User: Which surface of the bacterial addiction module toxin RelE does this minibinder cover?

Target: MLKISFSKSSQKILRSPPPKHKHQCALKIQALRLNPLPQDSKLLKGTSFFRCDMGEYRIVYQHNTEILIIILIDKRNDDRIYRRLSRLN

Starting binder: QEEDEGEGVFSEEQWRRILRDILVRRFMYIYREEGLRGAIRFVRELVRLYRRGRISRERIEEFLEELFRRYPDIPDLREVRRVARELLQ

Predicted structure:
């Protein structure tokens, strides 16, 4: 089972007062630690980031053989997610 | 950039605590809104995730234990635990 790391922005979402889907996101993240490449996971084109969806939200992450890194948790909007990821570069 | 990602690494215990708290808070919200019926539905969803290998039995039992620790005076929680045990066998 992979170790887990959270970006500062994703930590803020997990610690904030819950949006409706917070528990579903937490359960999805726990599942990604066991299998980081579920059937609904996709590589974001032109990046090293993977994505999967949970309700109205998208989880953007990286992984290797030892660790799962949660980069962003945000509403499902490809243009917004790409803009936020570009700022990380 | 990868070096910055290690700053947010959670210990296994920290993540377990966060996950447990998120699940208990969501359960109580559902219970207050829908009573025992909603509570049982929530537990059945957790068990479904367990059957699919997406969450461990231990995480579900930790959630149940925390419910009883926080809310020892709610009689309906005995039925919730009985149903959860039955479904987890």
């Amino acid at each position: 089972m992979l170790k887990i790391s959270f970006s500062k922005s994703s930590q803020k979402i997990l610690r904030s007062p819950p949006p409706k889907h917070k528990h579903q996101c937490a359960l999805k993240i726990q599942a990604l630690r066991l299998n980081p490449l579920p059937q609904d996971s996709k590589l974001l084109k032109g990046t090293s980031f993977f994505r999967c969806d949970m309700g109205e939200y998208r989880i953007v992450y990286q992984h290797n053989t030892e660790i799962l890194i949660i980069i962003l948790i945000d509403k499902r909007n490809d243009d917004r997610i790409y803009r936020r990821l570009s700022r990380l570069n | 950039q990868e070096e910055d990602e290690g700053e947010g690494v959670f210990s296994e215990e920290q993540w377990r605590r966060i996950l447990r708290d998120i699940l208990v808070r969501r359960f109580m919200y559902i219970y207050r809104e829908e009573g025992l019926r909603g509570a049982i539905r929530f537990v059945r969803e957790l068990v479904r995730l367990y059957r699919r290998g997406r969450i461990s039995r231990e995480r579900i039992e930790e959630f149940l234990e925390e419910l009883f620790r926080r809310y020892p005076d709610i009689p309906d929680l005995r039925e919730v635990r009985r149903v959860a045990r039955e479904l987890l066998q």

Expert: It covers target strand residues Ile4 and Phe6, nearby Gln11, and a helix face running from Lys22 to Arg33. All structures and binding outcomes here are computed, not measured. Each round alters the parent sequence, meaning the best design so far.

User: What comes of binder Glu7 to Gly and Arg54 to Ile?

Expert: Glu7 grazes target Lys8, and Arg54 rests against target Ala31. The predicted effect is positive, so both substitutions enter the parent sequence. Gly7 has no lasting contact, while Ile54 meets target Gln30 and Ala31 and hydrogen-bonds to Gln30 through its backbone. A nonpolar side chain may suit this patch, though either substitution could contribute.

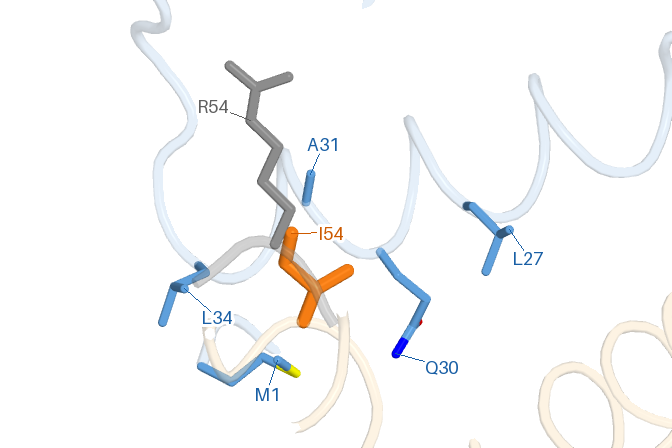
Binder Arg54 to Ile near target Gln30 and Ala31, with the old side chain gray, the new orange and target residues blue. Dashes in these pictures mark polar contacts in a single prediction; only those that persist from model to model count as bonds in the text.

User: And Phe10 to Glu with Trp15 to Met?

Expert: Phe10 touches target Phe6, Gln11 and Arg15. Trp15 lies among target Ile4, Phe6, Leu14, Ala26 and Ile29 and hydrogen-bonds to Gln30. Computed binding goes down sharply. The binder shifts, Glu10 disengages and Met15 covers less, suggesting that this hydrophobic patch needs more nonpolar bulk.

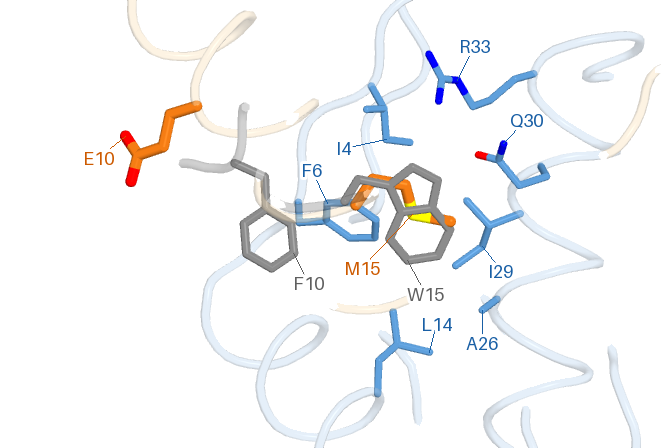
Trp15 to Met and Phe10 to Glu, beside target Ile4 and Phe6.

User: What about Trp15 to Ser and Ile22 to Gln?

Expert: Trp15 fills that patch, and Ile22 contacts target Lys22, His23 and Ala26. The predicted effect is strongly negative. No reliable placement emerges, so lost hydrophobic burial is only a plausible explanation.

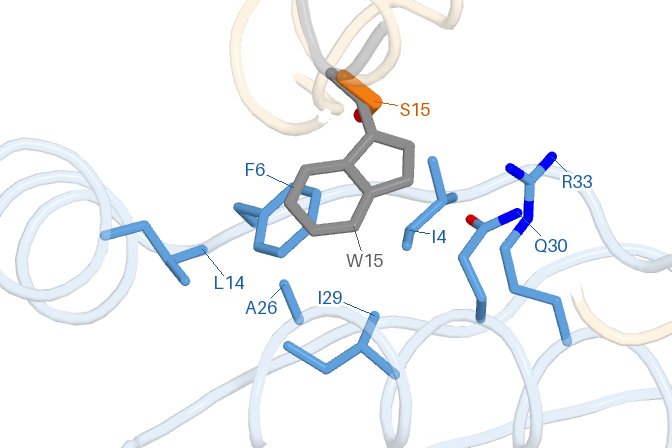
Trp15 to Ser, overlaid on the parent's pose near target Phe6 and Ile29.

User: Phe10 to Leu with Glu12 to Tyr?

Expert: Phe10 leans on target Phe6, Gln11 and Arg15, while Glu12 forms a salt bridge with target Arg33. This variant is predicted to bind far more weakly. Leu10 retains only Phe6, and Tyr12 just brushes Arg33. Losing the charge pair probably matters, although packing shrinks too.

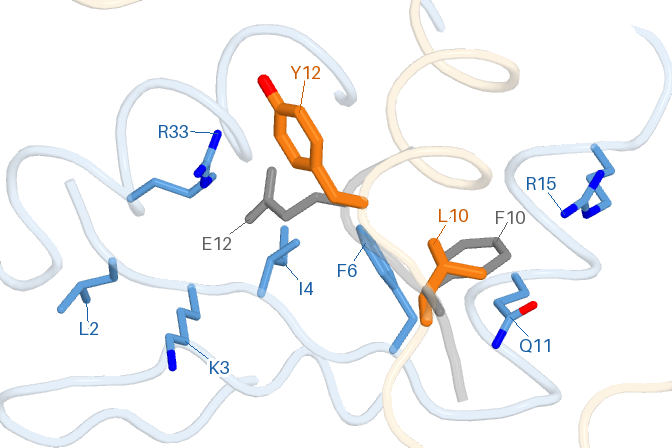
Phe10 to Leu and Glu12 to Tyr, with target Phe6 and Arg33.

User: How do Glu12 to Lys and Trp15 to His fare?

Expert: The originals hold target Arg33 and the hydrophobic patch, respectively. Computed binding goes down steeply. The pose is uncertain, but lysine may repel Arg33, and histidine offers less nonpolar surface.

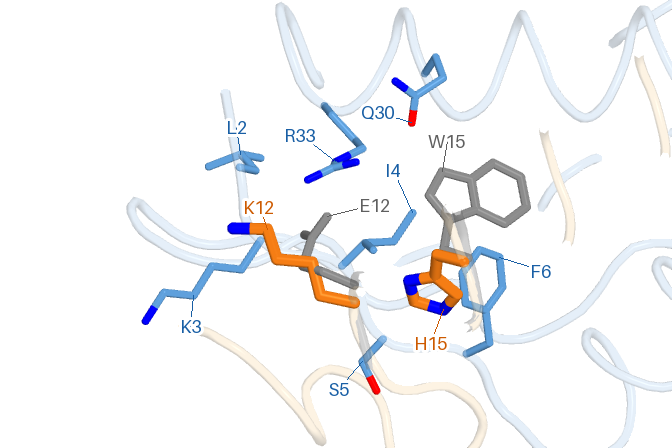
Trp15 to His and Glu12 to Lys, overlaid on the parent's pose near target Phe6 and Arg33.

User: Glu12 to Gln and Ile54 to Ala?

Expert: Glu12 pairs with target Arg33, and Ile54 covers target Gln30 and Ala31. The predicted effect is large and negative. Gln12 hydrogen-bonds to Arg33 but lacks the charge, while Ala54 reaches only Ala31. Both losses may count.

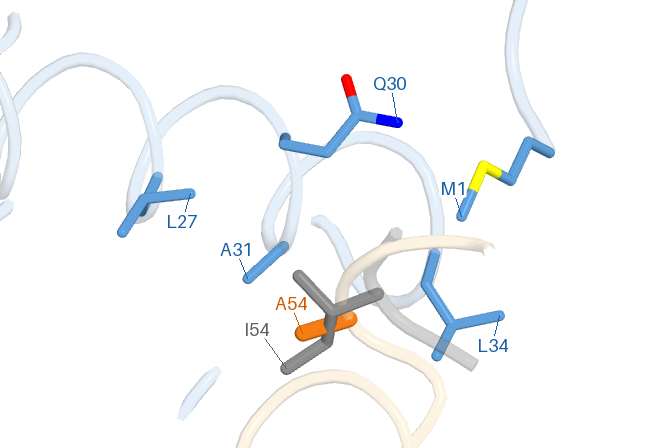
Ile54 to Ala beside target Gln30 and Ala31.

User: What follows from Phe10 to Met and Ile54 to Arg?

Expert: Phe10 sits against target Phe6, Gln11 and Arg15, and Ile54 against Gln30 and Ala31. Computed binding goes down. Met10 touches target Ile4 and Phe6, adding a backbone hydrogen bond to Ile4. Arg54 loses Gln30 and approaches target Lys28, where like charges probably repel.

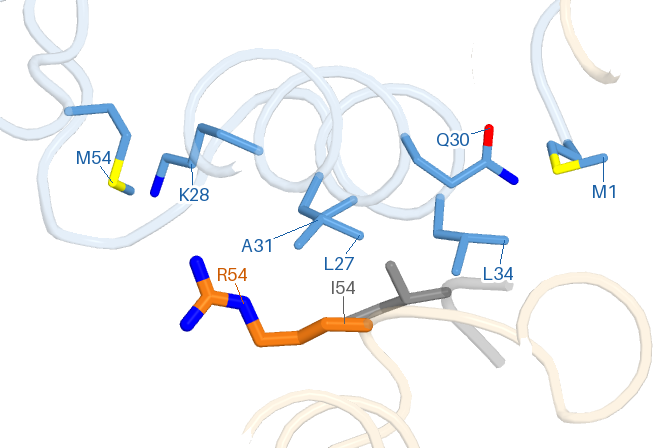
Ile54 to Arg near target Lys28, Gln30 and Ala31.

User: Val9 to Leu with Glu12 to Pro?

Expert: Val9 skims target Ser5, and Glu12 bridges to target Arg33. The design is predicted to bind much more weakly. Leu9 stays peripheral, whereas Pro12 gives up the salt bridge, which seems the likelier cause.

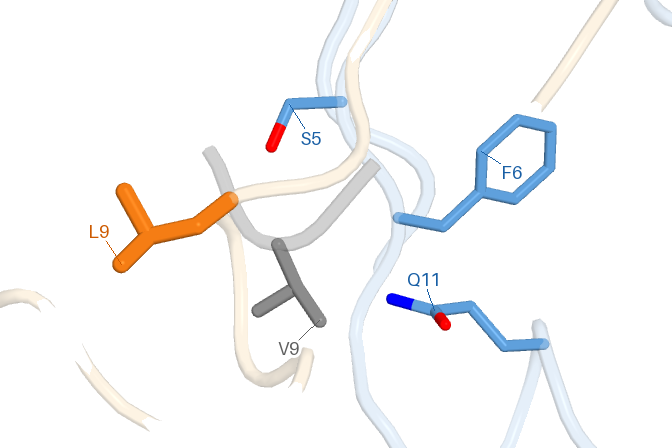
Val9 to Leu beside target Ser5 and Phe6.

User: And Ile18 to Phe with Leu49 to Tyr?

Expert: Ile18 touches target Arg15, and Leu49 touches target Leu27. Computed binding goes up substantially, and both substitutions join the parent sequence. Phe18 spans target Phe6, Gln11, Leu14 and Arg15, Tyr49 stays on Leu27, and binder Phe10 gains a backbone hydrogen bond with target Ile4. The broader coverage by Phe18 may explain the gain, but its share is not isolated.

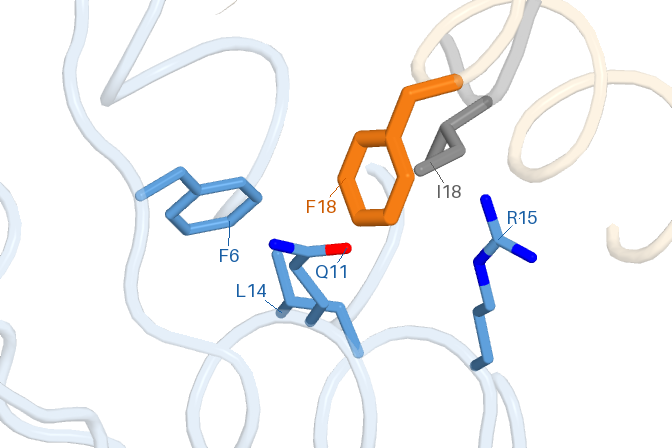
Ile18 to Phe among target Phe6, Gln11, Leu14 and Arg15.

User: Glu3 to Thr and Arg26 to Ser?

Expert: Glu3 grazes target Lys8 and Ser9, while Arg26 lies along target Pro19, Lys20 and His23. The predicted effect is positive, and both are carried forward. Thr3 has no stable partner. Ser26 hydrogen-bonds to the backbone of Pro19 and His23, and binder Tyr29 gains contact with target Pro18. A small hydroxyl side chain may fit this target loop more closely.

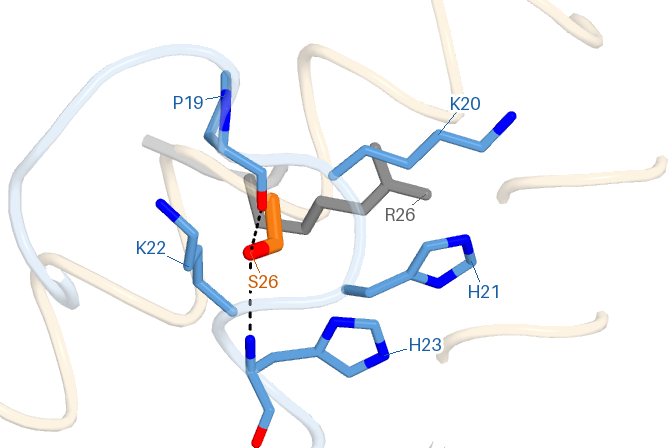
Arg26 to Ser near target Pro19, Lys20 and His23.

User: What about Gly7 to Asp and Ser26 to Gln?

Expert: Gly7 hardly reaches target Phe6, and Ser26 makes those backbone bonds. Computed binding goes down. Asp7 remains marginal, Gln26 bonds to the backbone of target Lys20 instead, and binder Glu33 loses its salt bridge to that lysine. Glutamine may be too long here.

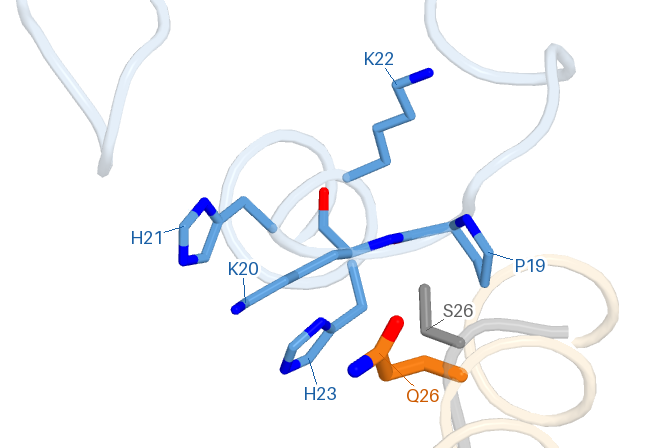
Ser26 to Gln beside target Pro19, Lys20 and His23.

User: Phe10 to Leu with Phe18 to Met?

Expert: Phe10 contacts target Ile4, Phe6 and Gln11, and Phe18 contacts Phe6, Gln11, Leu14 and Arg15. Predicted binding is about the same, so the parent sequence stays. Met18 preserves those partners, and Leu10 keeps Phe6 and the backbone bond to Ile4. Neither ring seems essential, hinting that Glu12 to Tyr drives the earlier loss seen with Leu10.

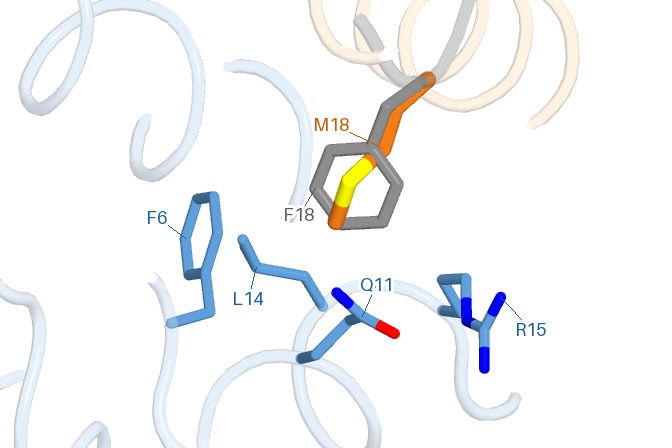
Phe18 to Met among target Phe6, Leu14 and Arg15.

User: Glu33 to Met and Ile54 to Val?

Expert: Glu33 pairs with target Lys20, while Ile54 touches target Gln30, Ala31 and Leu34. Computed binding hardly moves, and neither is kept. Met33 loses the salt bridge, which appears dispensable. Val54 still holds Gln30 and Ala31, apparently enough.

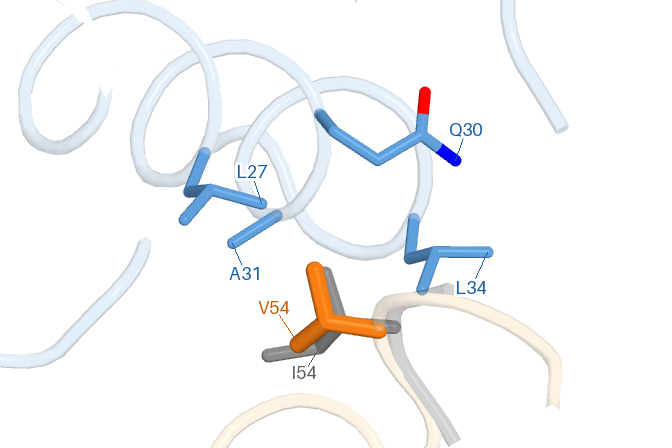
Ile54 to Val near target Gln30, Ala31 and Leu34.

User: How about Phe18 to Glu and Arg25 to Lys?

Expert: Phe18 covers the patch from target Phe6 to Arg15, and Arg25 touches that arginine and bonds to its backbone. The predicted effect is roughly neutral, leaving the parent sequence in place. Lys25 only brushes target Pro19, but Glu18 forms a salt bridge with Arg15 that may offset the lost packing.

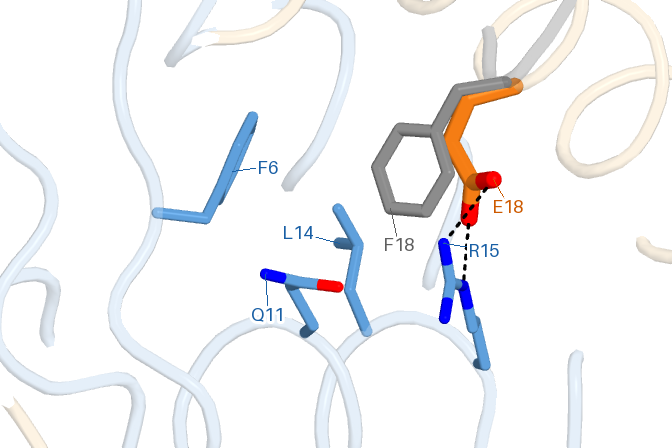
Phe18 to Glu beside target Leu14 and Arg15.

User: Ile22 to Gln with Arg25 to Tyr?

Expert: Ile22 meets target Lys22, His23 and Ala26, and Arg25 holds target Arg15. The variant is predicted to bind more weakly. Gln22 loses His23, Tyr25 trades Arg15 for Lys22, and binder Phe18 loses target Phe6 and Arg15. Looser packing along this binder helix is a likely reason.

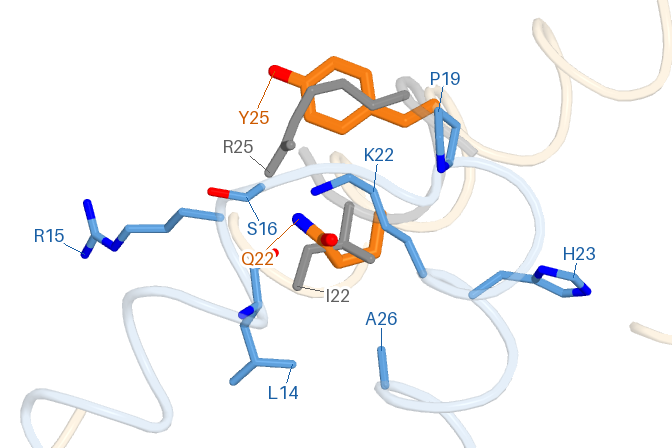
Ile22 to Gln and Arg25 to Tyr, with target Arg15, Lys22 and His23.

User: Gly8 to Leu and Tyr29 to Asp?

Expert: Gly8 bonds through its backbone to target Ser5, and Tyr29 lies over target Pro18, Pro19 and Lys20. The predicted effect is negative. Leu8 makes a backbone bond with target Phe6 and touches Gln11, while Asp29 pairs with target Lys22. These gains probably cannot replace the ring on the prolines and the packing lost by binder Trp15 and Phe18.

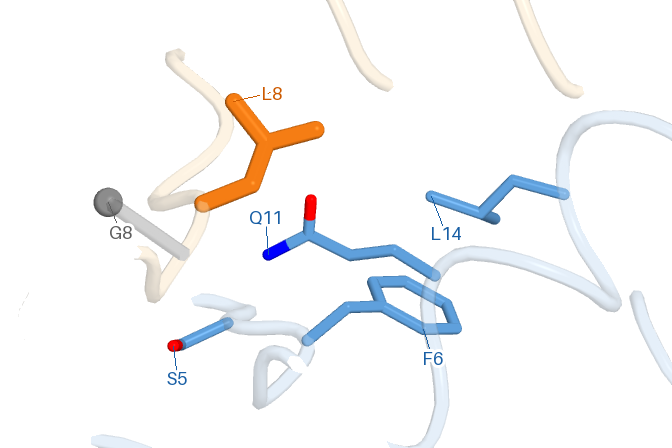
Gly8 to Leu near target Ser5, Phe6 and Gln11.

User: What do Asp4 to Glu and Glu33 to Asp do?

Expert: Asp4 has no persistent contact, and Glu33 bridges to target Lys20. Computed binding is essentially unchanged, so neither is adopted. Glu4 skims target Lys8 and Asp33 scarcely reaches Lys20, again suggesting that this bridge adds little.

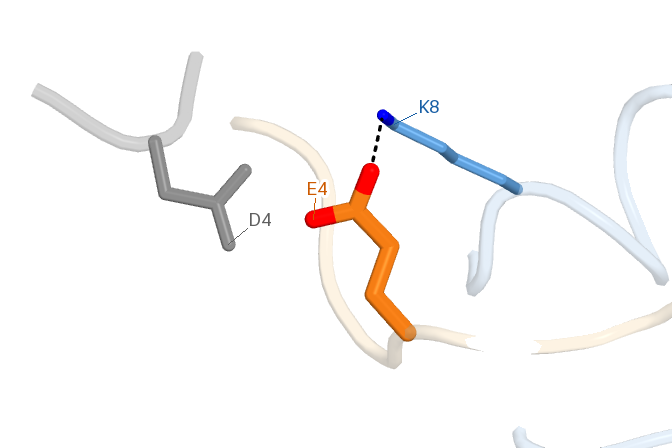
Asp4 to Glu near target Lys8, with the parent overlaid on the new pose.

User: And Asp4 to Glu with Phe42 to Asn?

Expert: Asp4 is unengaged, while Phe42 rests on target His23. Predicted binding stays about level, and the parent sequence stands. Glu4 remains free, and Asn42 hydrogen-bonds to His23, perhaps compensating for the ring.

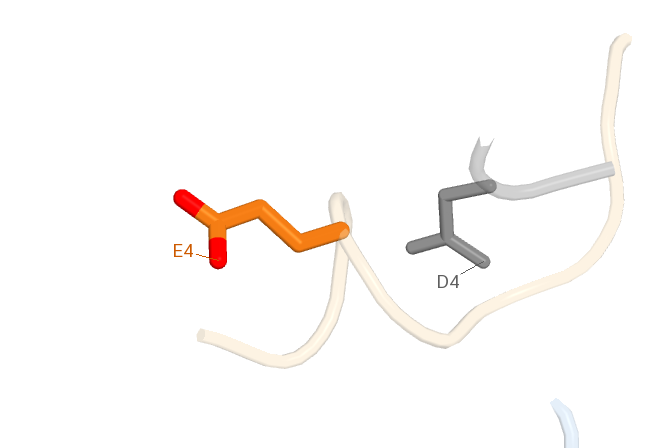
Asp4 to Glu, with the parent overlaid on the new pose and no target residue close enough to draw.

User: Leu23 to Ala and Ile54 to Val?

Expert: Leu23 contacts target Leu27, and Ile54 contacts target Gln30, Ala31 and Leu34. Computed binding goes down. Val54 keeps its partners, but Ala23 touches target His23 instead of Leu27. Since valine is tolerated in an earlier round, shortening Leu23 is the likelier cause.

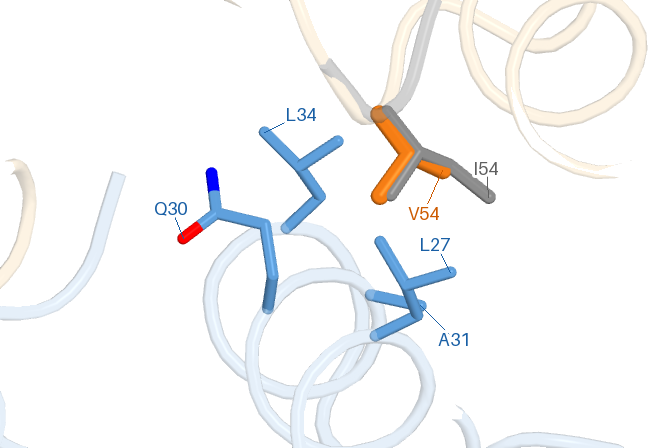
Ile54 to Val beside target Leu27, Gln30, Ala31 and Leu34.

User: Which design is best overall?

Expert: It carries Glu3 to Thr, Glu7 to Gly, Ile18 to Phe, Arg26 to Ser, Leu49 to Tyr and Arg54 to Ile. Its interface is confidently modelled, and it is predicted to bind far more tightly than the start.

Final binder: QETDEGGGVFSEEQWRRFLRDILVRSFMYIYREEGLRGAIRFVRELVRYYRRGIISRERIEEFLEELFRRYPDIPDLREVRRVARELLQ

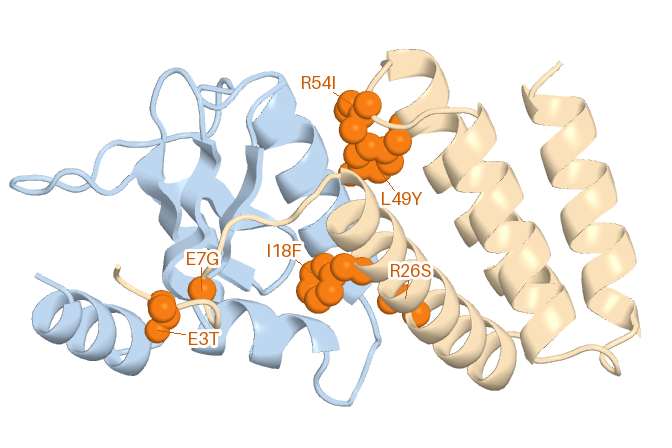
The final complex, with the target pale blue, the binder pale orange and side chains that differ from the start as orange spheres.

User: What does this target want from a binder?

Expert: The substitutions come in pairs, so individual roles are inferred. The predictions favor binder Trp15 in the hydrophobic patch around target Phe6, and Glu12 opposite target Arg33. Every round replacing either shows a large computed loss.

They also favor nonpolar side chains at binder positions 10, 22 and 23, Ile or Val at 54, a small hydrogen-bonding Ser26, and Tyr29 over the target's prolines. Binder position 18 accepts broad packing from Phe or Met, or a Glu paired with target Arg15, while positions 4, 33 and 42 appear tolerant.

The predictions argue against removing the negative charge at binder position 12, shrinking 15 or 23, lengthening 26, or placing Ala or Arg at 54.